Nanobody mutations against a YaeQ family protein

Target, YaeQ family protein from *Pseudoalteromonas* (possibly one domain of it): MAKPFVFKARLNVADLYHHANHQEVFTTALQKAETLEHFVLKLLGYCALSYEQSAHMNNMAEKQKPDVWLEDEQGYITVALYACPLELEEIVRFSKQFQKLVLLIKEDPEWFEAVKERLSYVENLSIFELESDFVNSLSSALSRSLHWDIVIEQNQISVSDKFEYYETHASKLI

Starting template, a nanobody numbered sequentially along the chain: QVQLVESGGGLVQAEGSLRLSCLVSGDIDGALSMGWYRQAPGKQREFVARINPFQPPLYADSVRGRFTISKDNSKKTLYLQMGSLQPEDTAVYYCRLGDEDSYWGQGTQVTVSS

The two are predicted to dock like this:
Amino acid sequence: MAKPFVFKARLNVADLYHHANHQEVFTTALQKAETLEHFVLKLLGYCALSYEQSAHMNNMAEKQKPDVWLEDEQGYITVALYACPLELEEIVRFSKQFQKLVLLIKEDPEWFEAVKERLSYVENLSIFELESDFVNSLSSALSRSLHWDIVIEQNQISVSDKFEYYETHASKLI
Amino acid sequence: QVQLVESGGGLVQAEGSLRLSCLVSGDIDGALSMGWYRQAPGKQREFVARINPFQPPLYADSVRGRFTISKDNSKKTLYLQMGSLQPEDTAVYYCRLGDEDSYWGQGTQVTVSS
């Protein structure tokens, strides 16, 4: 009945933290059962990791792959990014599997309070939190033709589409 | 080619209700985002409500609880049910359809008297 939603993305990234500007142009579809919030966070994570070389983005619902990742020359995953909160067991398991584990999430204080004491032992974990209003507004405004101008700073991300401007603090929780 | 035609605006007393309609002509299959915006005299256009097929509706804080956005796919019509109207809601209301190109209606005037 419903056709999959395919996005044509043209993302202009000004990465002020890494002093790099780049453009990401691709076509991707919303995966089965993927929320628009997860999709937006995945796109932002992809842009944030692509400052020197293109990251890999999970386009095929590969359950054994992160949402976004970097590889070494041998094809092993060195940085793994997940665009959602994970259960504590998953965080521990992935932290042992990958050199670096990154979570990019929408504000979820109940989740973080539940896990934060237990996460103090995970040395290769970083968690970045974006404001709920930003994620909700940006994901609700998606169009099939994604034309974003993105500015990445150490503690802030800004996105402009053709009609509106969105801005969030990017808080490093761990 | 897509065209949007708003209707249902008018003059209403405070605490009153109006229902705005936005008739969409043309092919809207796969349209992801539809919404209502408004512009009061001397102010910038502001978001009111937005809907897409994957999420609950999103509302501006100033209208949450008073306005309801809905869509009738068979009639190709987007609605905004406005209740508990206040003079601050006075504005031209615009319908927007977001897809490859963003489409706007011509707007409909809503005037709320005290």
């Amino acid at each position: 009945m419903a056709k999959p939603f395919v996005f044509k993305a043209r993302l202009n990234v000004a990465d002020l933290y890494h002093h790099a500007n780049h453009q990401e142009v691709f076509t991707t579809a919303l995966q089965k059962a993927e929320t628009l919030e997860h999709f937006v966070l995945k796109l932002l994570g992809y842009c944030a990791l692509s400052y020197e070389q293109s990251a890999h983005m999970n386009n095929m619902a590969e359950k054994q792959k992160p949402d976004v990742w970097l590889e070494d020359e041998q094809g092993y995953i060195t940085v793994a990014l997940y665009a959602c909160p994970l259960e504590l067991e998953e965080i521990v398991r992935f932290s042992k599997q990958f050199q670096k584990l990154v979570l990019l999430i929408k504000e979820d204080p109940e989740w973080f309070e539940a896990v934060k004491e237990r996460l103090s032992y995970v040395e290769n974990l970083s968690i970045f939190e974006l404001e709920s209003d930003f994620v909700n507004s940006l994901s609700s405004a998606l169009s099939r033709s994604l034309h974003w101008d993105i500015v990445i700073e150490q503690n802030q991300i800004s996105v402009s589409d053709k009609f509106e401007y969105y801005e969030t603090h990017a808080s490093k929780l761990i | 080619q897509v065209q949007l035609v708003e209707s249902g605006g008018g003059l209403v007393q405070a605490e009153g209700s109006l229902r705005l309609s936005c008739l969409v002509s043309g092919d809207i299959d796969g349209a992801l985002s539809m919404g209502w915006y408004r512009q009061a005299p001397g102010k910038q256009r502001e978001f009111v409500a937005r809907i897409n097929p994957f999420q609950p509706p999103l509302y501006a804080d100033s209208v949450r609880g008073r306005f309801t956005i809905s869509k009738d796919n068979s009639k190709k019509t987007l609605y905004l049910q406005m209740g508990s109207l206040q003079p601050e809601d006075t504005a031209v209301y615009y319908c927007r359809l977001g897809d490859e190109d963003s489409y706007w209606g011509q707007g409909t005037q809503v005037t709320v008297s005290s």

Every structure and every binding outcome here is computed by a prediction model; none has been measured in an experiment.

1. Problem: How does the template respond to Arg96→Val in CDR3? Solution: The mutant is predicted to bind worse, so the template stays. Arg96 lies against the target's Phe163, and with Val the model finds no placement it can trust. Val is shorter and uncharged, so it probably covers less of the aromatic ring.

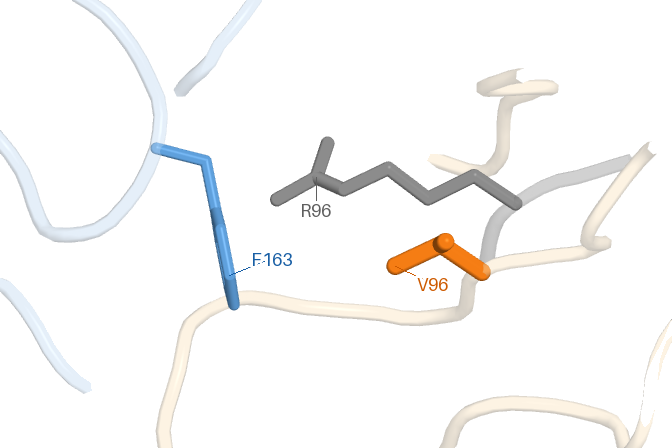
Close-up of Arg96→Val, with the old side chain in gray, the new one in orange and the target's Phe163 in blue. Here and below, any dashes link polar atoms that lie close in one sampled model; only those that persist from model to model count as bonds in the text.

2. Problem: What does Asp99→Ala, also in CDR3, do to binding? Solution: It is predicted to boost binding strongly, and the mutant becomes the template. Asp99 forms a salt bridge with the target's Arg144; Ala99 keeps only a backbone-to-backbone hydrogen bond there. The pose also shifts: the binder's Leu32 now reaches Leu36, and Tyr37 trades Glu164 for the backbones of Ser137 and Ala141. Losing a salt bridge does not itself explain a gain, so the new pose may matter more.

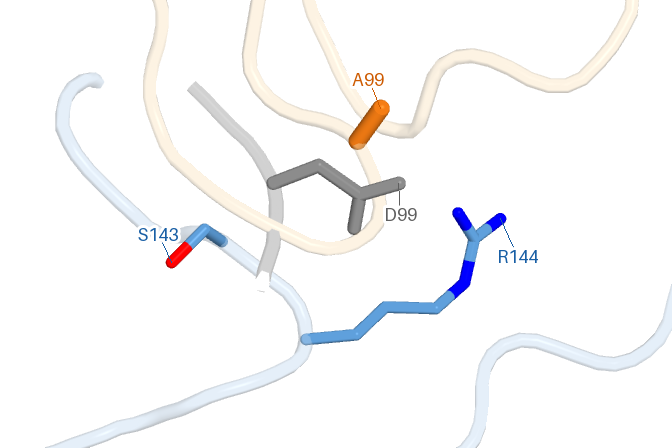
Close-up of Asp99→Ala, with the target's Ser143 and Arg144.

3. Problem: In CDR1, what follows from Ser33→Ile? Solution: Predicted affinity falls sharply, and the template is unchanged. Ser33 only grazes the target's Leu36, Ser140 and Leu142, and the Ile mutant gives no reliable pose. A bulkier side chain that cannot hydrogen-bond is probably a poor fit beside Ser140.

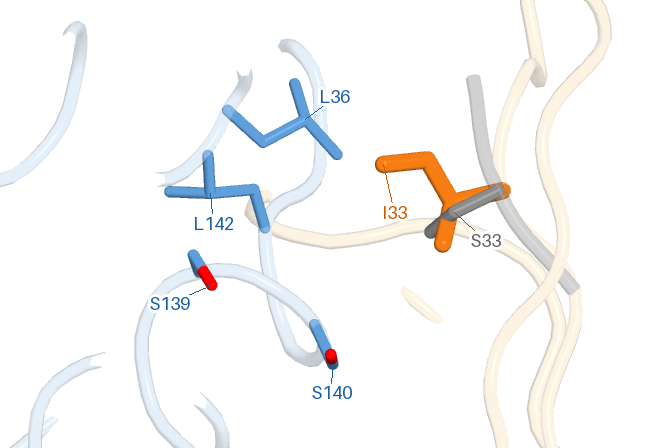
Close-up of Ser33→Ile, the variant laid onto the earlier design's pose, with the target's Leu36, Ser139, Ser140 and Leu142.

4. Problem: Can Leu58 in CDR2 be exchanged through Leu58→Thr? Solution: The mutation is expected to reduce affinity greatly, so it is not kept. Leu58 rests on the target's Asn136, whereas the Thr mutant yields no dependable complex. Thr is smaller and more polar, and likely offers less nonpolar surface for this contact.

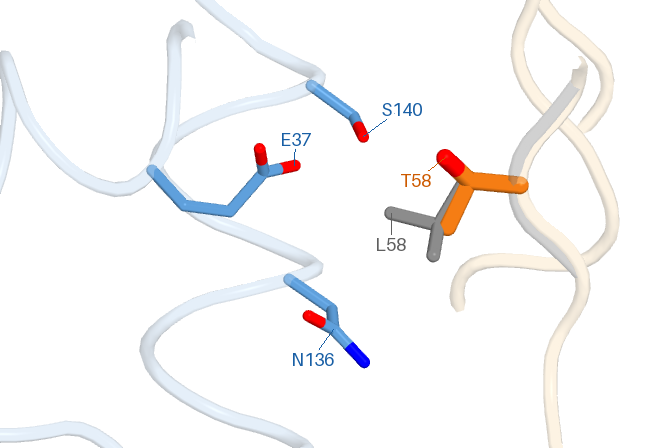
Close-up of Leu58→Thr, the variant laid onto the earlier design's pose, with the target's Glu37, Asn136 and Ser140.

5. Problem: What is the effect of Arg50→Trp in CDR2? Solution: It is predicted to diminish binding severely, and the template holds. Arg50 forms a salt bridge with the target's Glu37, hydrogen-bonds to Ser140 and lies against Leu36 and Ser140. With Trp the model reaches no convincing pose. Trp has no positive charge to pair with Glu37, which probably contributes to the loss.

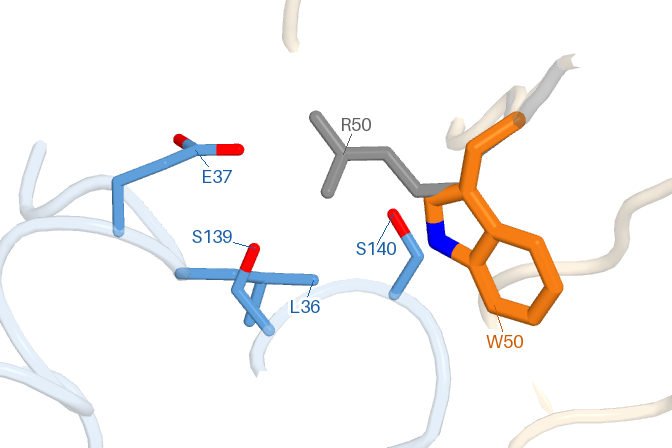
Close-up of Arg50→Trp, the variant laid onto the earlier design's pose, with the target's Leu36, Glu37, Ser139 and Ser140.

6. Problem: How does Ser102→Lys, near the end of CDR3, fare? Solution: The mutant is predicted to bind far worse and is set aside. Ser102 sits against the target's Phe163; the Lys version has no pose the model stands behind. A long, charged side chain may simply be too large for a place filled by a small one.

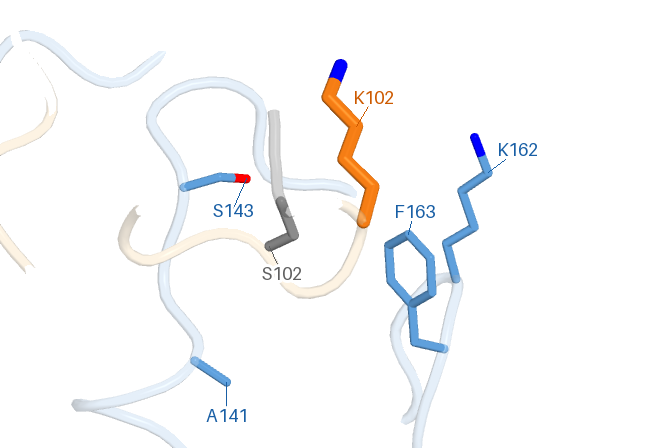
Close-up of Ser102→Lys, the variant laid onto the earlier design's pose, with the target's Ala141, Ser143, Lys162 and Phe163.

7. Problem: Is a positive charge enough at position 96, as Arg96→Lys asks? Solution: Apparently not: predicted affinity drops a long way, and the template keeps Arg. In the current pose Arg96 hydrogen-bonds to the backbones of the target's Ser140, Ala141 and Leu142 and rests on Ala141. The Lys mutant gives no confident arrangement. Lys keeps the charge but has fewer hydrogen-bonding groups, which probably makes it a weaker partner for several backbone sites.

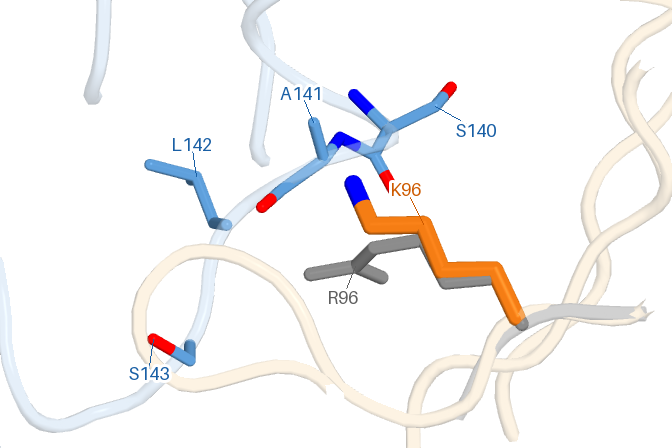
Close-up of Arg96→Lys, the variant laid onto the earlier design's pose, with the target's Ser140, Ala141, Leu142 and Ser143.

8. Problem: What does Pro53→Ser change in CDR2? Solution: Binding is predicted to weaken heavily, so Pro53 remains. It lies against the target's Phe5, and the Ser mutant leaves the model without a trustworthy pose. Ser is smaller and polar, likely a poorer neighbor for an aromatic ring.

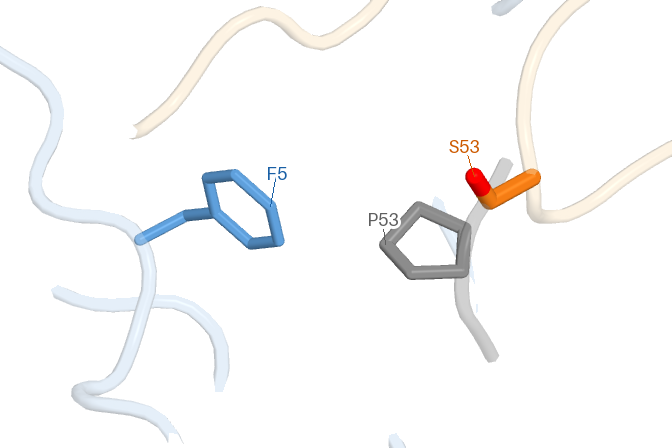
Close-up of Pro53→Ser, with the target's Phe5.

9. Problem: Could a large aromatic serve at position 96, through Arg96→Trp? Solution: This mutant too is predicted to bind far worse, and the template is retained. Trp96 still touches the target's Ala141 but loses Arg96's hydrogen bonds to the backbones of Ser140, Ala141 and Leu142. The pose shifts, and new hydrogen bonds from Ser33 to the backbone of Leu142 and from Arg50 to that of Ser137 do not rescue the prediction. Trp's limited hydrogen-bonding ability is a likely reason.

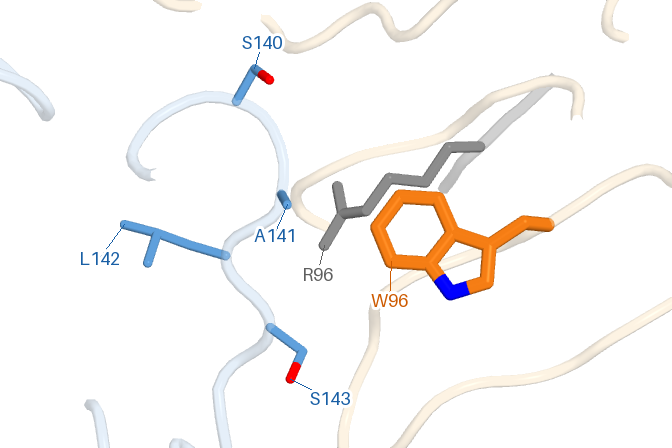
Close-up of Arg96→Trp, with the target's Ser140, Ala141, Leu142 and Ser143.

10. Problem: What happens when CDR2 gains a negative charge by Gln55→Glu? Solution: The mutation is predicted to enhance affinity, and its mutant is the new template. Glu55 keeps the contact with the target's Thr35 and the hydrogen bond to the backbone of Leu36, but gives up the one to Glu37. Arg50 loses its salt bridge with Glu37, and Tyr37 its bonds to the backbones of Ser137 and Ala141. These contacts do not explain the improvement.

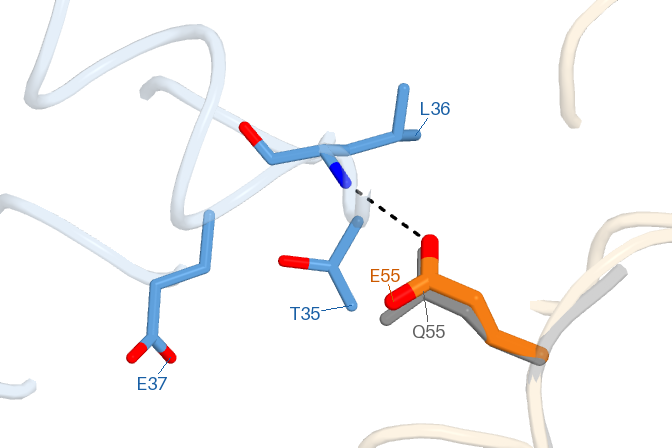
Close-up of Gln55→Glu, with the target's Thr35, Leu36 and Glu37.

11. Problem: Does Gly30→Asp in CDR1 alter binding? Solution: Predicted affinity stays about level, so the template is not replaced. Gly30 only brushes the target's Phe5 and Arg144. Asp30 adds a salt bridge with Lys3 and a backbone hydrogen bond to Arg144, yet no clear benefit is predicted. The cost of pulling charged groups away from water may offset the gain.

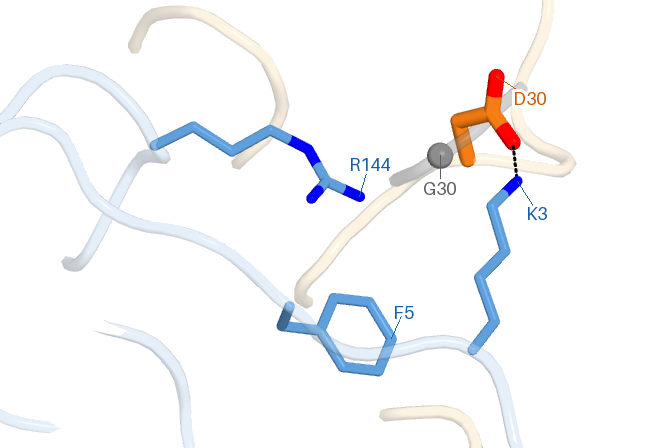
Close-up of Gly30→Asp, with the target's Lys3, Phe5 and Arg144.

12. Problem: What comes of Asn52→Leu in CDR2? Solution: It is expected to reduce affinity by a large margin, and Asn52 stays. Asn52 makes only slight contact with the target's Leu36, while Leu52 rests firmly against it. Meanwhile the binder's Phe54 loses its contact with Phe5. One nonpolar contact is thus exchanged for another, which hardly accounts for so large a drop.

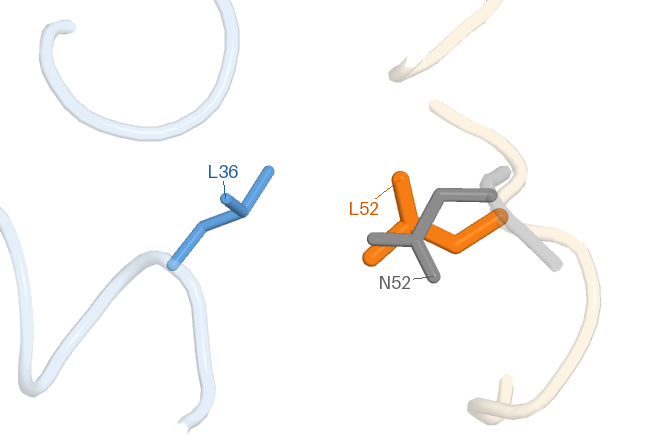
Close-up of Asn52→Leu, with the target's Leu36.

13. Problem: Does side-chain length matter at position 100 of CDR3, as Glu100→Asp tests? Solution: The mutant is predicted to bind about as well as the template, which is kept. Glu100 has a salt bridge with the target's Arg144 that the shorter Asp100 lacks; both share a backbone-to-backbone hydrogen bond with Ser145. That surviving bond may carry most of this position's value.

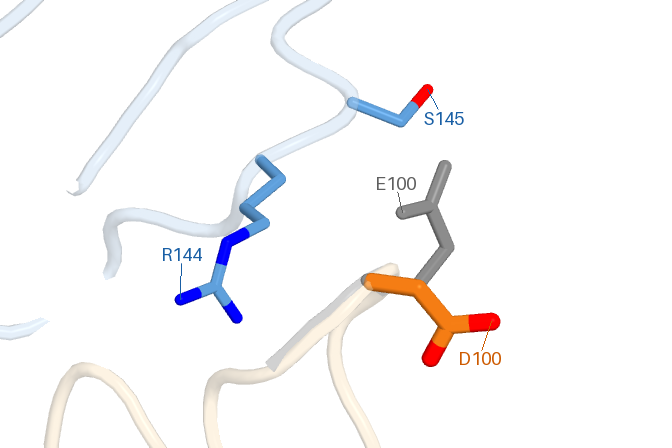
Close-up of Glu100→Asp, with the target's Arg144 and Ser145.

14. Problem: Position 58 again, now with an aromatic: what does Leu58→Phe do? Solution: Binding is predicted to suffer badly, and Leu58 is retained. Phe58 still lies on the target's Asn136, and Tyr37 even gains contact with Ser140 and a hydrogen bond to the backbone of Ala141. The listed contacts therefore do not show the cause, though the bulkier ring may fit less well.

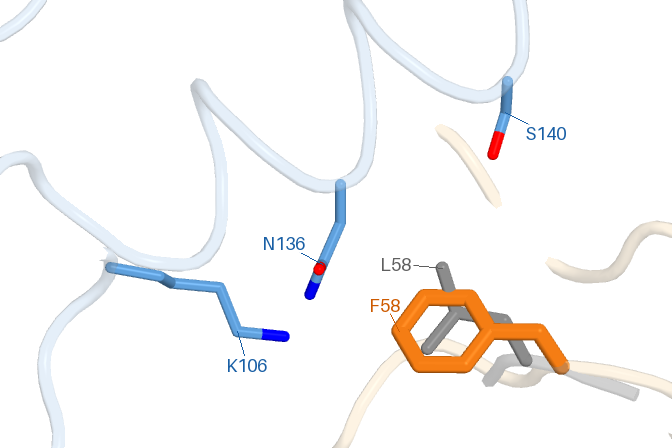
Close-up of Leu58→Phe, with the target's Lys106, Asn136 and Ser140.

15. Problem: How is binding affected by Leu32→Pro in CDR1? Solution: Little change is predicted, so the template carries on. Leu32 touches the target's Phe5, Phe7 and Leu142; Pro32 keeps both Phe contacts and swaps Leu142 for Ser143 and Arg144. Ser33 and Glu100 also gain hydrogen bonds, to the backbone of Ser140 and to Ser145. Both side chains are nonpolar, which may be why the exchange is tolerated.

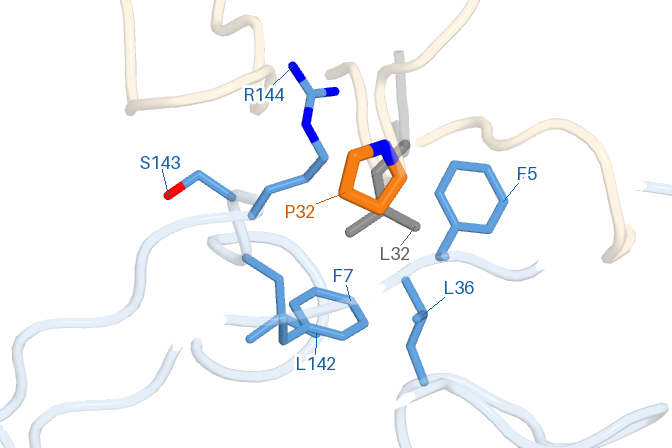
Close-up of Leu32→Pro, with the target's Phe5, Phe7, Leu36, Leu142, Ser143 and Arg144.

16. Problem: What does lengthening an acidic side chain by Asp101→Glu achieve in CDR3? Solution: Predicted affinity neither rises nor falls appreciably, and Asp101 remains. Asp101 lightly meets the target's Ser143, Lys162 and Phe163; Glu101 is just as light on Ser143, Ser145 and Lys162. With the charge preserved and contacts so slight, little difference would be expected.

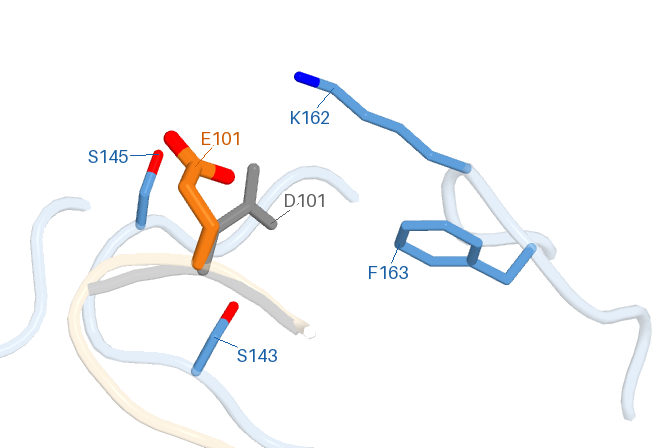
Close-up of Asp101→Glu, with the target's Ser143, Ser145, Lys162 and Phe163.

17. Problem: Is the negative charge at position 100 needed, as Glu100→Gln asks? Solution: Seemingly not: binding is predicted to be roughly equal, and the template stands. The salt bridge with the target's Arg144 disappears, but Gln100 makes backbone-to-backbone hydrogen bonds with Arg144 and Ser145. As with Asp100, the backbone link to Ser145 persists, which may explain the tolerance.

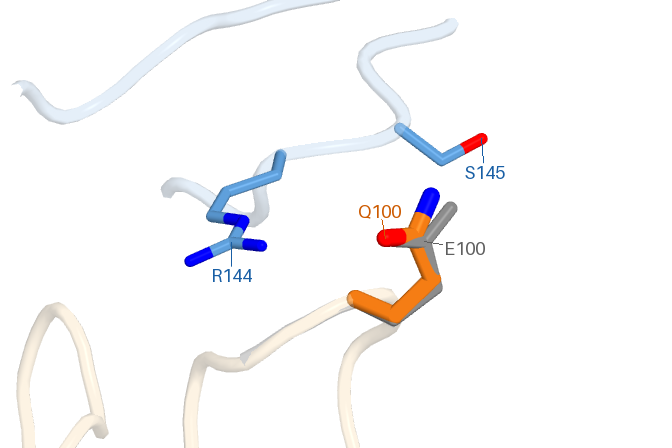
Close-up of Glu100→Gln, with the target's Arg144 and Ser145.

18. Problem: What does a long side chain bring to CDR3 through Gly98→Lys? Solution: The mutant is predicted to bind better and replaces the template. Gly98 scarcely meets the target's Leu142, whereas Lys98 lies along Ala141 and Leu142. The pose shifts: Ser33 gains a hydrogen bond to the backbone of Ser140 and Phe47 a backbone one to Asp133, while Arg45 loses its salt bridge with Glu164 and Glu46 comes near the like-charged Asp133. The added side-chain contact is a plausible source of the gain.

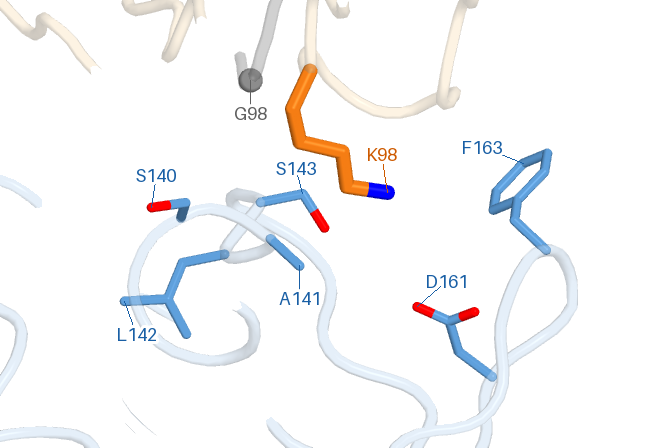
Close-up of Gly98→Lys, with the target's Ser140, Ala141, Leu142, Ser143, Asp161 and Phe163.

The best design overall is the starting nanobody with Gln55→Glu + Gly98→Lys + Asp99→Ala, predicted to bind far better than the start: QVQLVESGGGLVQAEGSLRLSCLVSGDIDGALSMGWYRQAPGKQREFVARINPFEPPLYADSVRGRFTISKDNSKKTLYLQMGSLQPEDTAVYYCRLKAEDSYWGQGTQVTVSS

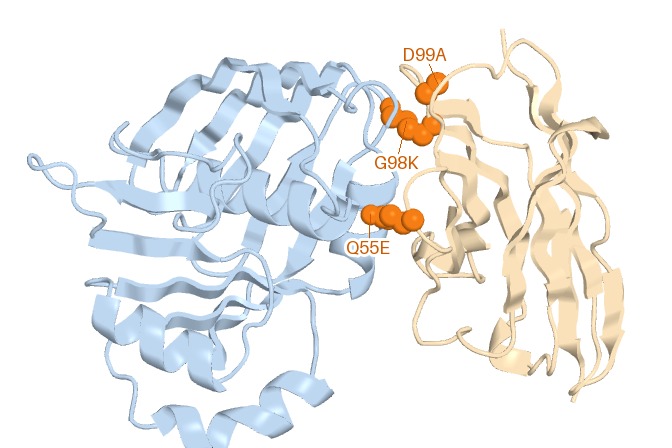
The whole final complex, with the target in pale blue, the binder in pale orange and the side chains that differ from the start as orange spheres.

What this target wants from a binder, as far as the predictions favor anything, is a precise polar grip with modest nonpolar support. Arg96 is central: Val, Lys and Trp all do worse, so neither charge nor bulk alone suffices. In the final model it pairs with the target's Glu164, hydrogen-bonds to Tyr166 and touches Ala141. Arg50, which hydrogen-bonds to Ser139 and Ser140, also looks worth keeping, though only Trp was tried there.

Leu58 seems to need its own medium-sized nonpolar side chain, since both Thr and Phe are predicted to hurt. Pro53 beside Phe5, and the small polar Ser33 and Ser102, are best left alone on the evidence of one mutation each. So is Asn52, although the contacts do not show why.

The gains come from Ala at 99, Glu at 55 and Lys at 98. Each was tested singly on its template, but shifting poses blur the causes for 99 and 98, and the contacts leave 55 unexplained. Positions 30, 32, 100 and 101 tolerate the changes tried, so they offer room to vary but no predicted gain so far.

The predictions advise against greasy bulk at 33, a long charged chain at 102, and any replacement of Arg96 that gives up its hydrogen bonds. They also warn against counting contacts: an added salt bridge at position 30 brought no clear benefit, and losing one at 99 accompanied a large predicted improvement.